Q: What is the target, and where does the binder sit?

A: It is chorismate mutase from Paracoccaceae, possibly a single domain of it. An 82-residue minibinder lies along a helical surface mixing charged and hydrophobic side chains, and reaches the nearby loops. All structures and outcomes here are model predictions, so experiments could disagree.

Q: These are the starting sequences.

Target: MRTNEIHDMTTLRSQIDALDEQLIALLAQRSRLIDRAAEIKARENLPARIESRVEEVAMLARSRAREAGLDPDLAEALWRRMMEHFIAQEESQLGRP

Binder: SLSPEEKFQRLLEEATEGELQRFINRSIRILQRHNRELREAERRGGRGGERRARWLRYQIREMRKFLKLAIEEYERVRRRNQ

A model of the two together, with the target as the first chain:
């Protein structure tokens, strides 16, 4: 259903709820890849936090948001929050350098 | 296909002048912090100090690669906007 065809709040909320379910599933899939990245970092003696990659990912999030019509500032904030979460998790498991 | 630096260069070409400026400023602050921490790790010494120094040298090396590319792109954008 196209956005301009939505005429009531019940339908709108159902559409948002469905999208939120899909977003969570994708984030869970992303989390499993980040777990794999942590294993590779440990094997290669790389730190959990790689600042050049953090800044690259933030810039990527902005670029992708701009292309998709999402506010780049919002996308950057979301991706930085996620990166901090997973980096903190990795550091608690592997110890800080 | 593309090296990490080539992928990053393409990303920079899509960035606004403001985004490039903010990336550069943040990267400089990160490098300044890491250089201070590296000097301290080297003064401390031992296995712990050397392990930390090795990780800091890696961080500095990687960030310098990206910073150089970002500065070059920023200068190109500045020249086009004159």
């Amino acid at each position: 259903m196209r956005t301009n065809e939505i005429h009531d709040m019940t339908t709108l909320r159902s559409q948002i709820d469905a999208l939120d379910e899909q977003l969570i599933a994708l984030l869970a899939q992303r989390s499993r890849l980040i777990d794999r990245a942590a294993e590779i970092k440990a094997r290669e003696n790389l730190p959990a936090r790689i600042e050049s990659r953090v800044e690259e990912v933030a810039m990527l999030a902005r670029s992708r948001a701009r292309e998709a019509g999402l506010d780049p500032d919002l996308a950057e904030a979301l991706w930085r929050r996620m990166m901090e979460h997973f980096i903190a998790q990795e550091e608690s498991q592997l110890g800080r350098p | 296909s593309l090296s990490p630096e080539e992928k990053f260069q393409r990303l920079l070409e899509e960035a606004t002048e403001g985004e490039l400026q903010r990336f550069i400023n943040r990267s400089i602050r990160i490098l300044q912090r890491h250089n201070r921490e590296l000097r301290e790790a080297e003064r401390r010494g031992g296995r712990g100090g050397e392990r930390r120094a090795r990780w800091l040298r890696y961080q500095i090396r990687e960030m310098r690669k990206f910073l150089k590319l970002a500065i070059e792109e920023y200068e190109r954008v500045r020249r086009r906007n004159q």

Each round makes swaps in the reference, the best binder so far. In the first, does R26→N + M63→W help or hurt?

A: It hurts predicted binding badly. In binder helix 2, R26 forms a salt bridge with target E55, and in helix 3, M63 rests against target E51 and S52. The variant has no reliable placement. Tryptophan may be too bulky, but the swaps are not tested separately.

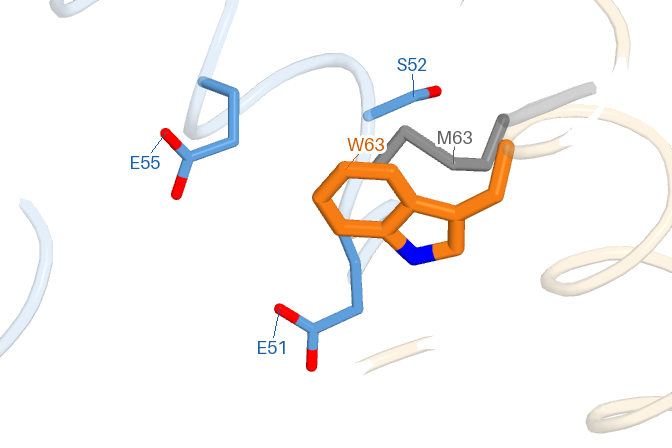
M63→W near target E51, S52 and E55, with the old side chain gray, the new one orange and target residues blue. Only one of the repeated predictions is pictured each time, with dashes for its possible hydrogen bonds; some don't hold up in repeat predictions, and the text doesn't count them.

Q: Hypothetically, would Q59→N make binding worse or better?

A: Better, by prediction, and it becomes the reference. In helix 3, asparagine keeps glutamine's hydrogen bonds to the backbone of target R49 and E51, while binder W55 gains one to the backbone of target N45. The shorter amide may let this loop settle closer.

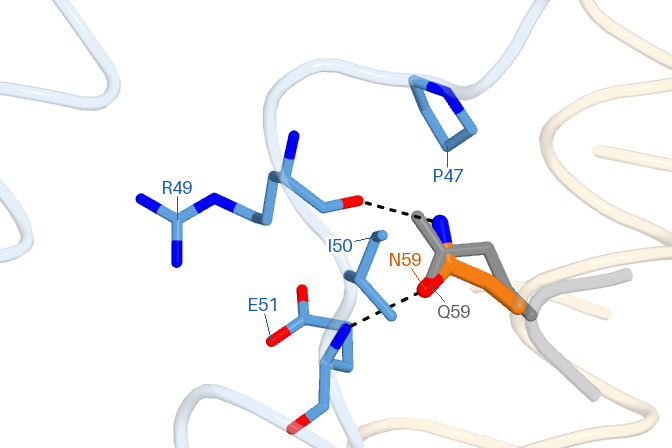
Q59→N beside target P47, R49, I50 and E51.

Q: Does E14→L + A15→F reduce binding?

A: Yes, the predicted drop is large. At the end of helix 1, E14 hydrogen-bonds to target S63 and R66, which leucine only grazes. Phenylalanine, replacing a small loop residue, presses against target M59, R62 and S63, and binder W55 loses its new hydrogen bond. The ring may crowd the interface, though either swap could be responsible.

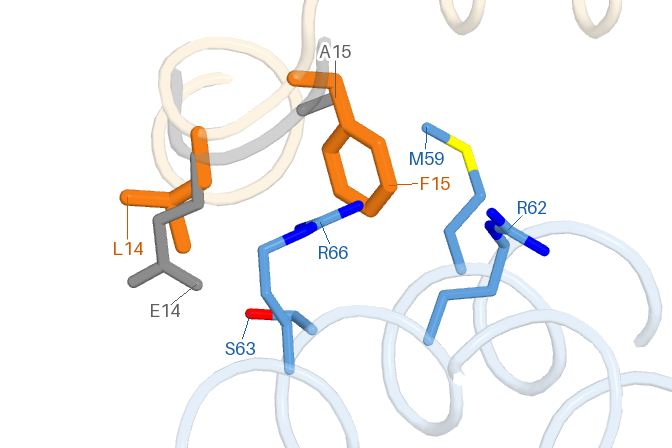
E14→L + A15→F with target M59, R62, S63 and R66.

Q: E14→M + S27→A would impair recognition of the target. True?

A: Not true; predicted recognition improves, and both swaps carry forward. M14 gives up the hydrogen bond to target S63 but keeps the backbone one to target R66. Position 27 makes no lasting contact either way. Both new residues suit helices, which might help, but the contacts do not explain the gain.

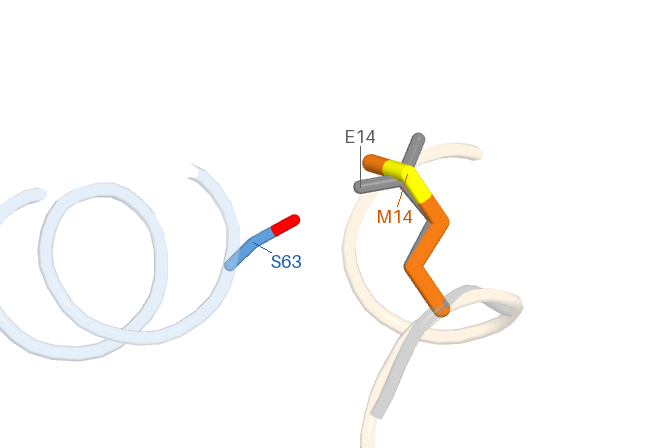
E14→M next to target S63.

Q: Does A15→Y + F23→Y help or hurt?

A: It hurts greatly in the prediction. F23, in helix 2, lies against target E55 and M59, and the variant cannot be placed with confidence. Burying a hydroxyl there could be costly, as could another large ring at binder position 15.

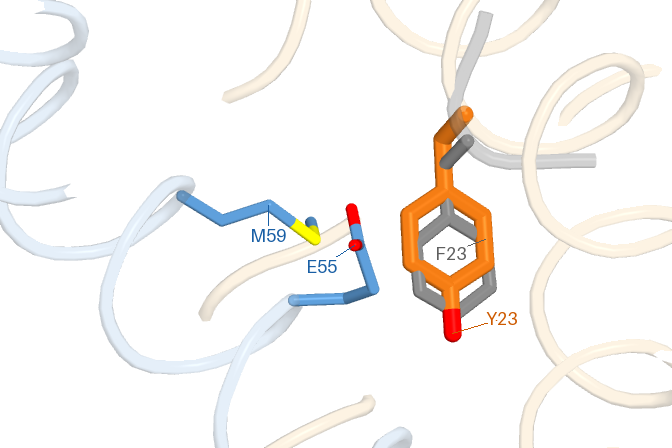
F23→Y with target E55 and M59.

Q: Would F8→Q + L11→V make binding worse or better?

A: Better, the model says, and this is the new reference. In helix 1, Q8 keeps phenylalanine's contact with target E56 but leaves target M59. V11 covers target E56, M59 and L60, as leucine does. Binder M14 now meets target L60 and S63, with a backbone hydrogen bond to the latter. Together, the smaller side chains may let the helix seat more snugly.

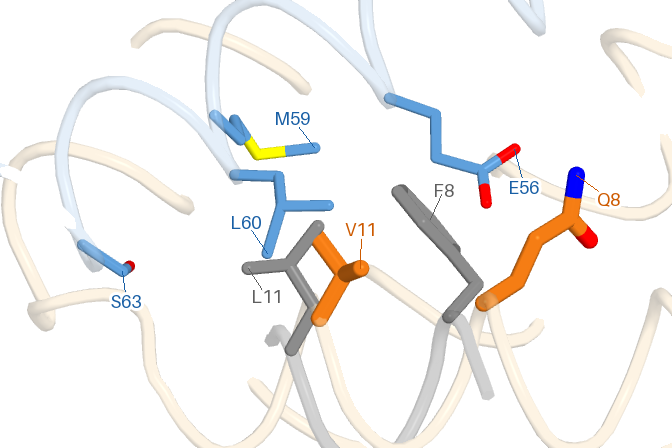
F8→Q + L11→V with target E56, M59, L60 and S63.

Q: Does V11→Y + E19→K reduce binding?

A: Yes, sharply, as modelled. E19, in helix 2, forms salt bridges with target R62 and R66, whereas lysine puts a positive charge beside R62. Y11 keeps only target M59, and binder Q8, L12 and M14 lose packing. Repulsion and bulk are both plausible causes.

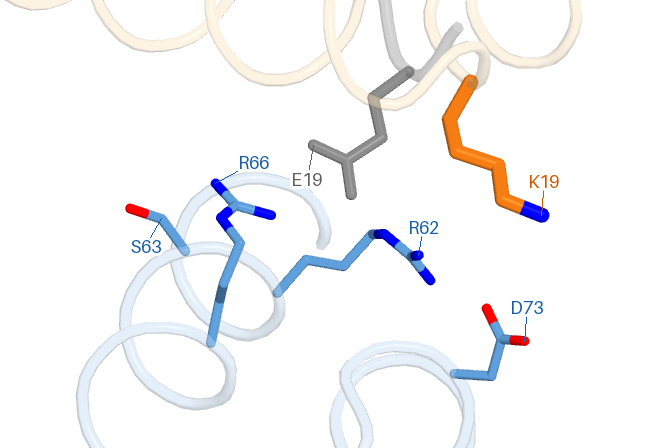
E19→K with target R62, S63, R66 and D73.

Q: F23→A would impair recognition. True?

A: True, predicted recognition is impaired. Alanine still touches target M59 but cannot reach target E55, and binder F66 loses contact with target E56. A new hydrogen bond from binder Q8 to target E56 does not make up for it. The ring probably fills space that a methyl group leaves empty.

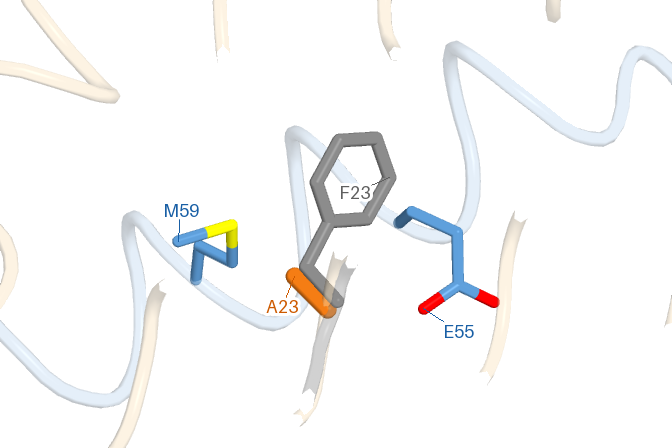
F23→A with target E55 and M59.

Q: Does R51→N help or hurt?

A: Neither, by prediction, so the reference stays. R51, in helix 3, only brushes target R96, and asparagine has no regular partner. Binder R52 also slips off target P97, suggesting this edge contributes little.

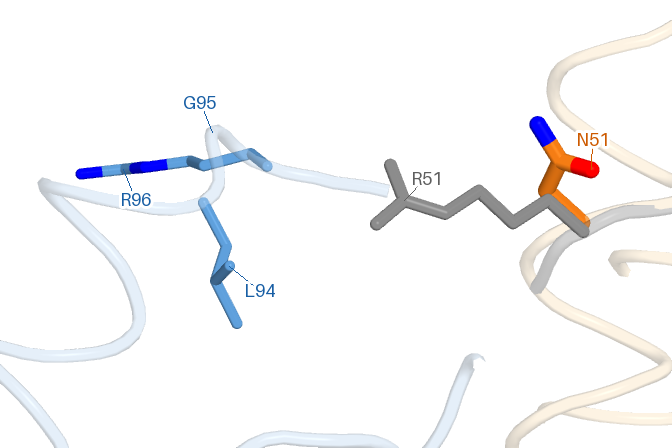
R51→N near target L94, G95 and R96.

Q: Would R22→A make binding worse or better?

A: Neither is expected. R22, in helix 2, sits near the like-charged target R62, and alanine withdraws from it. Removing that charge brings no evident gain, perhaps because solvent already screens it.

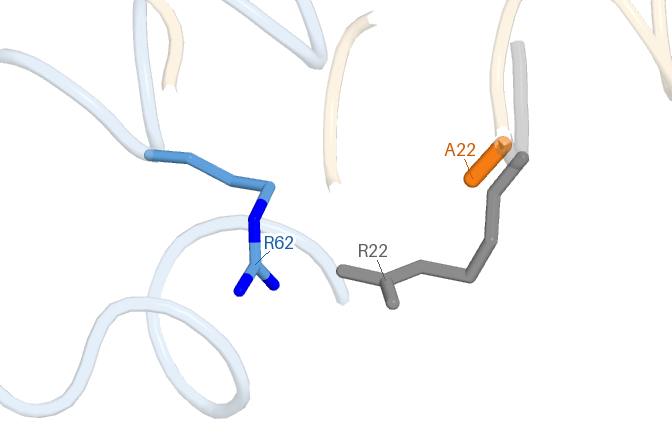
R22→A near target R62.

Q: Does A15→N + R22→Q reduce binding?

A: Yes, computed binding falls steeply. Alanine skims target S63 and R66, while N15 leans on target M59, and binder Q8 and M14 lose their packing on target E56 and L60. Q22 has no steady partner. Since alanine is tolerated at 22, the likelier cause is N15 nudging helix 1 out of place.

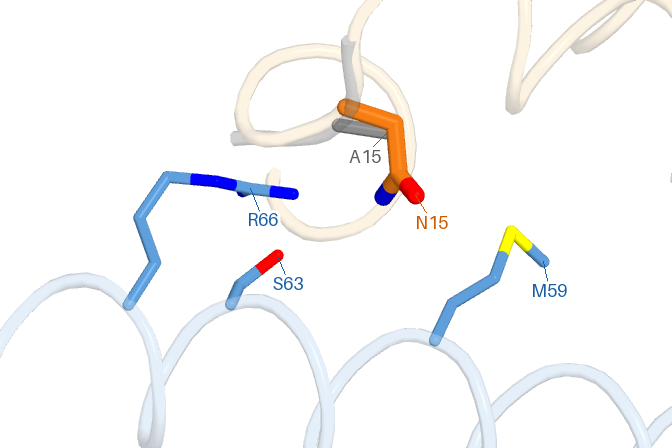
A15→N with target M59, S63 and R66.

Q: R51→M would impair recognition. True?

A: Not true; predicted recognition stays steady. Methionine loses the faint touch on target R96, and binder R52 again leaves target P97. Charged, polar and hydrophobic residues fare alike at this apparently peripheral position.

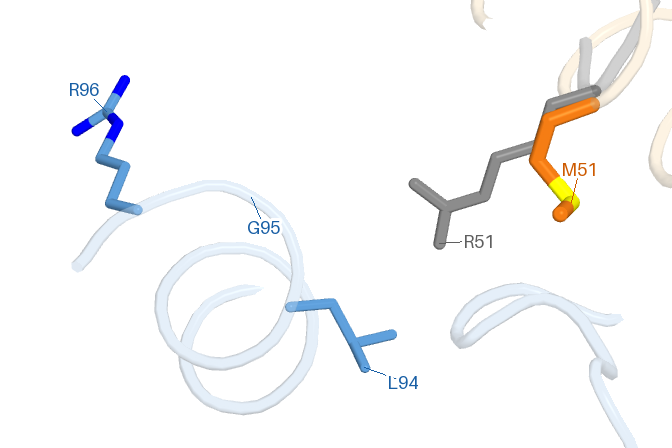
R51→M near target L94, G95 and R96.

Q: Does M14→Q help or hurt?

A: Neither, in the model. Glutamine loses methionine's packing on target L60 and S63 but keeps the backbone hydrogen bonds to target S63 and R66. Those may matter more than a hydrophobic side chain. The reference keeps M14.

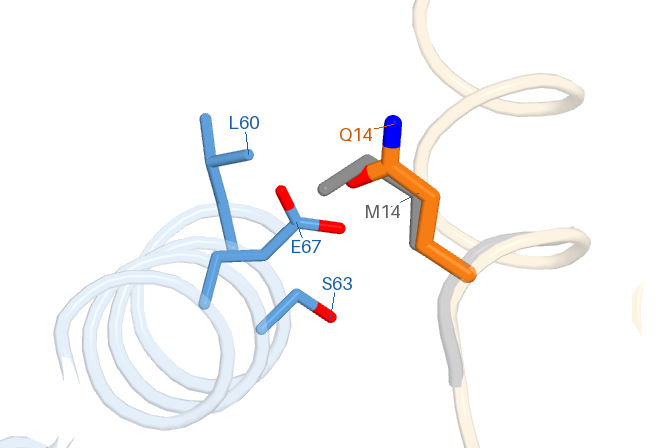
M14→Q with target L60, S63 and E67.

Q: Would R26→S make binding worse or better?

A: Neither better nor worse, by prediction. Serine hardly reaches target E55, so the salt bridge goes, but so does the like charge near target R80. These effects may offset each other.

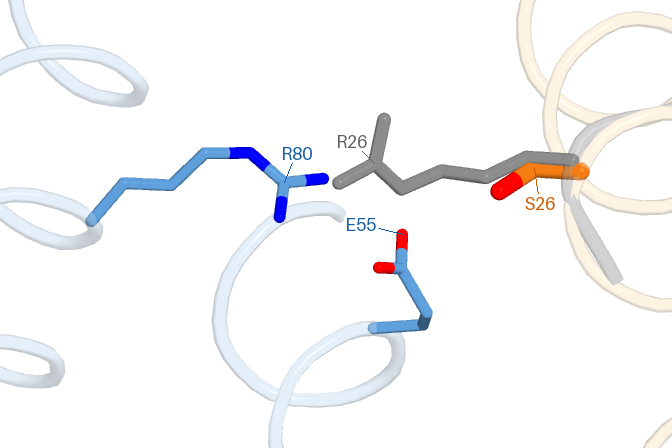
R26→S with target E55 and R80.

Q: Does R26→Q + R52→H reduce binding?

A: No, predicted binding holds. Q26 also gives up the salt bridge to target E55, while H52, in helix 3, rests on target P97 as arginine does. Binder Q8 leaves target E56. With serine and glutamine both tolerated at 26, M63→W looks the likelier cause of the first round's loss.

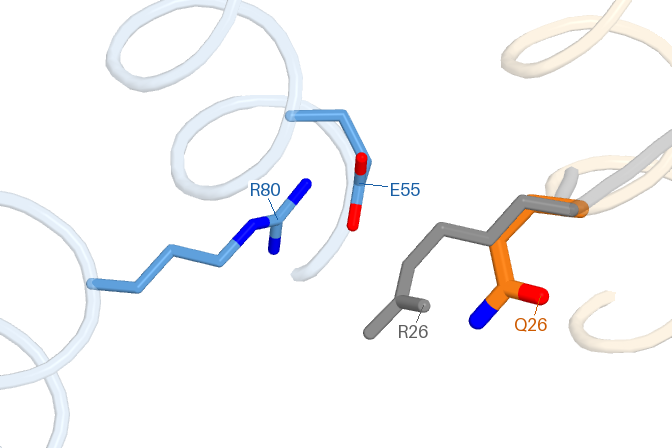
R26→Q with target E55 and R80.

Q: N35→R + E75→M would impair recognition. True?

A: Not true; modelled recognition is about the same. These positions, in helices 2 and 3, have no steady contact with the target before or after, which probably explains it.

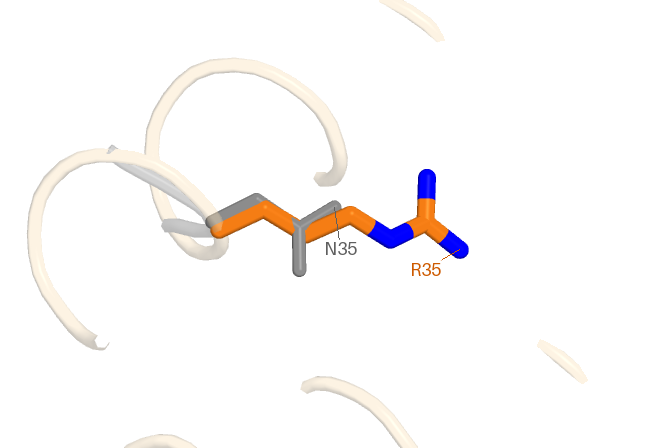
N35→R, with no target residue close enough to draw.

Q: Does L12→F + E19→K help or hurt?

A: It hurts predicted binding severely. In the reference, L12 of helix 1 touches target M59 and E19 pairs with target R62 and R66. The variant has no dependable binding position. A second large loss involving K19 points to the charge reversal, though phenylalanine could also crowd target M59.

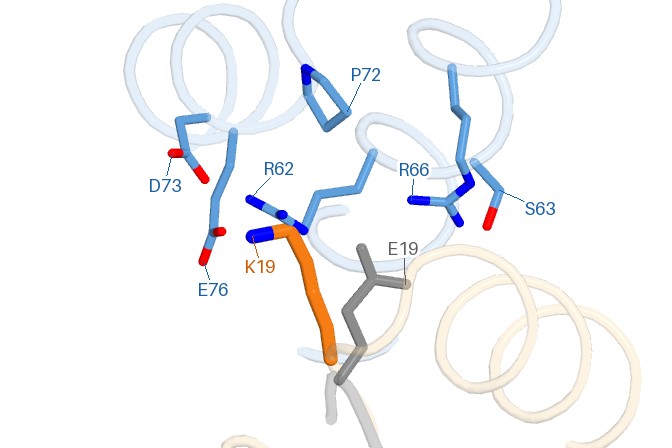
E19→K, laid onto the earlier design's pose, with target R62, S63, R66, P72, D73 and E76.

Q: Would K7→Q make binding worse or better?

A: Neither, as computed. In helix 1, both side chains only graze target E56, so the charge likely adds little. Binder R51 picks up contact with target P97, without evident benefit.

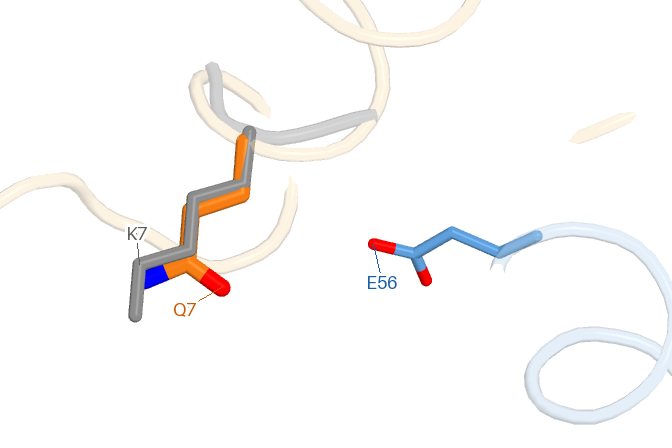
K7→Q near target E56.

Q: Which design is best overall?

A: The reference from round six, carrying F8→Q + L11→V + E14→M + S27→A + Q59→N. It is predicted to bind far better than the start, with a confidently modelled interface.

Final binder: SLSPEEKQQRVLEMATEGELQRFINRAIRILQRHNRELREAERRGGRGGERRARWLRYNIREMRKFLKLAIEEYERVRRRNQ

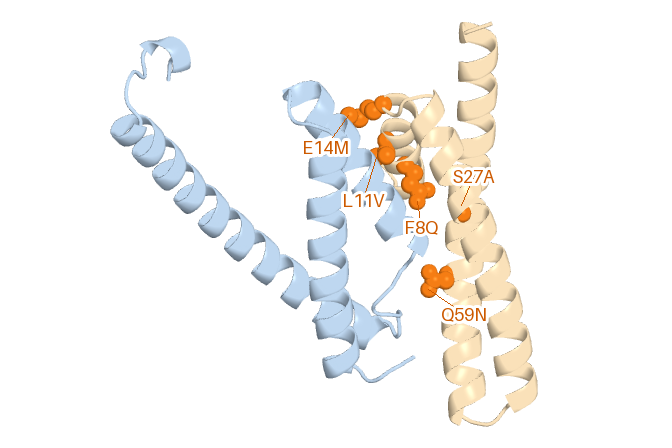
The whole final complex, with the target pale blue, the binder pale orange and side chains that differ from the start as orange spheres.

Q: What does this target want from a binder?

A: The predictions favor a close hydrophobic fit around target M59, supplied by binder V11, L12, F23 and F66. Phenylalanine outperforms alanine at 23, while the smaller Q8 and V11 do well as a pair. They also favor an acidic residue at binder 19, facing target R62 and R66, and methionine or glutamine at 14, whose backbone bonds to target S63 and R66.

At the other end, they favor a short amide at binder 59 to bond with the backbone of target R49 and E51. Binder W55 and Y58 cover that loop, and I30 and R33 meet target E51, though those positions are untested. Binder 7, 22, 26, 35, 51, 52 and 75 appear tolerant.

The things to avoid are lysine at binder 19, residues larger than alanine at 15, and probably bulky rings at 11, 12 and 63 or tyrosine at 23. Each of these warnings comes from paired swaps, so it remains an inference.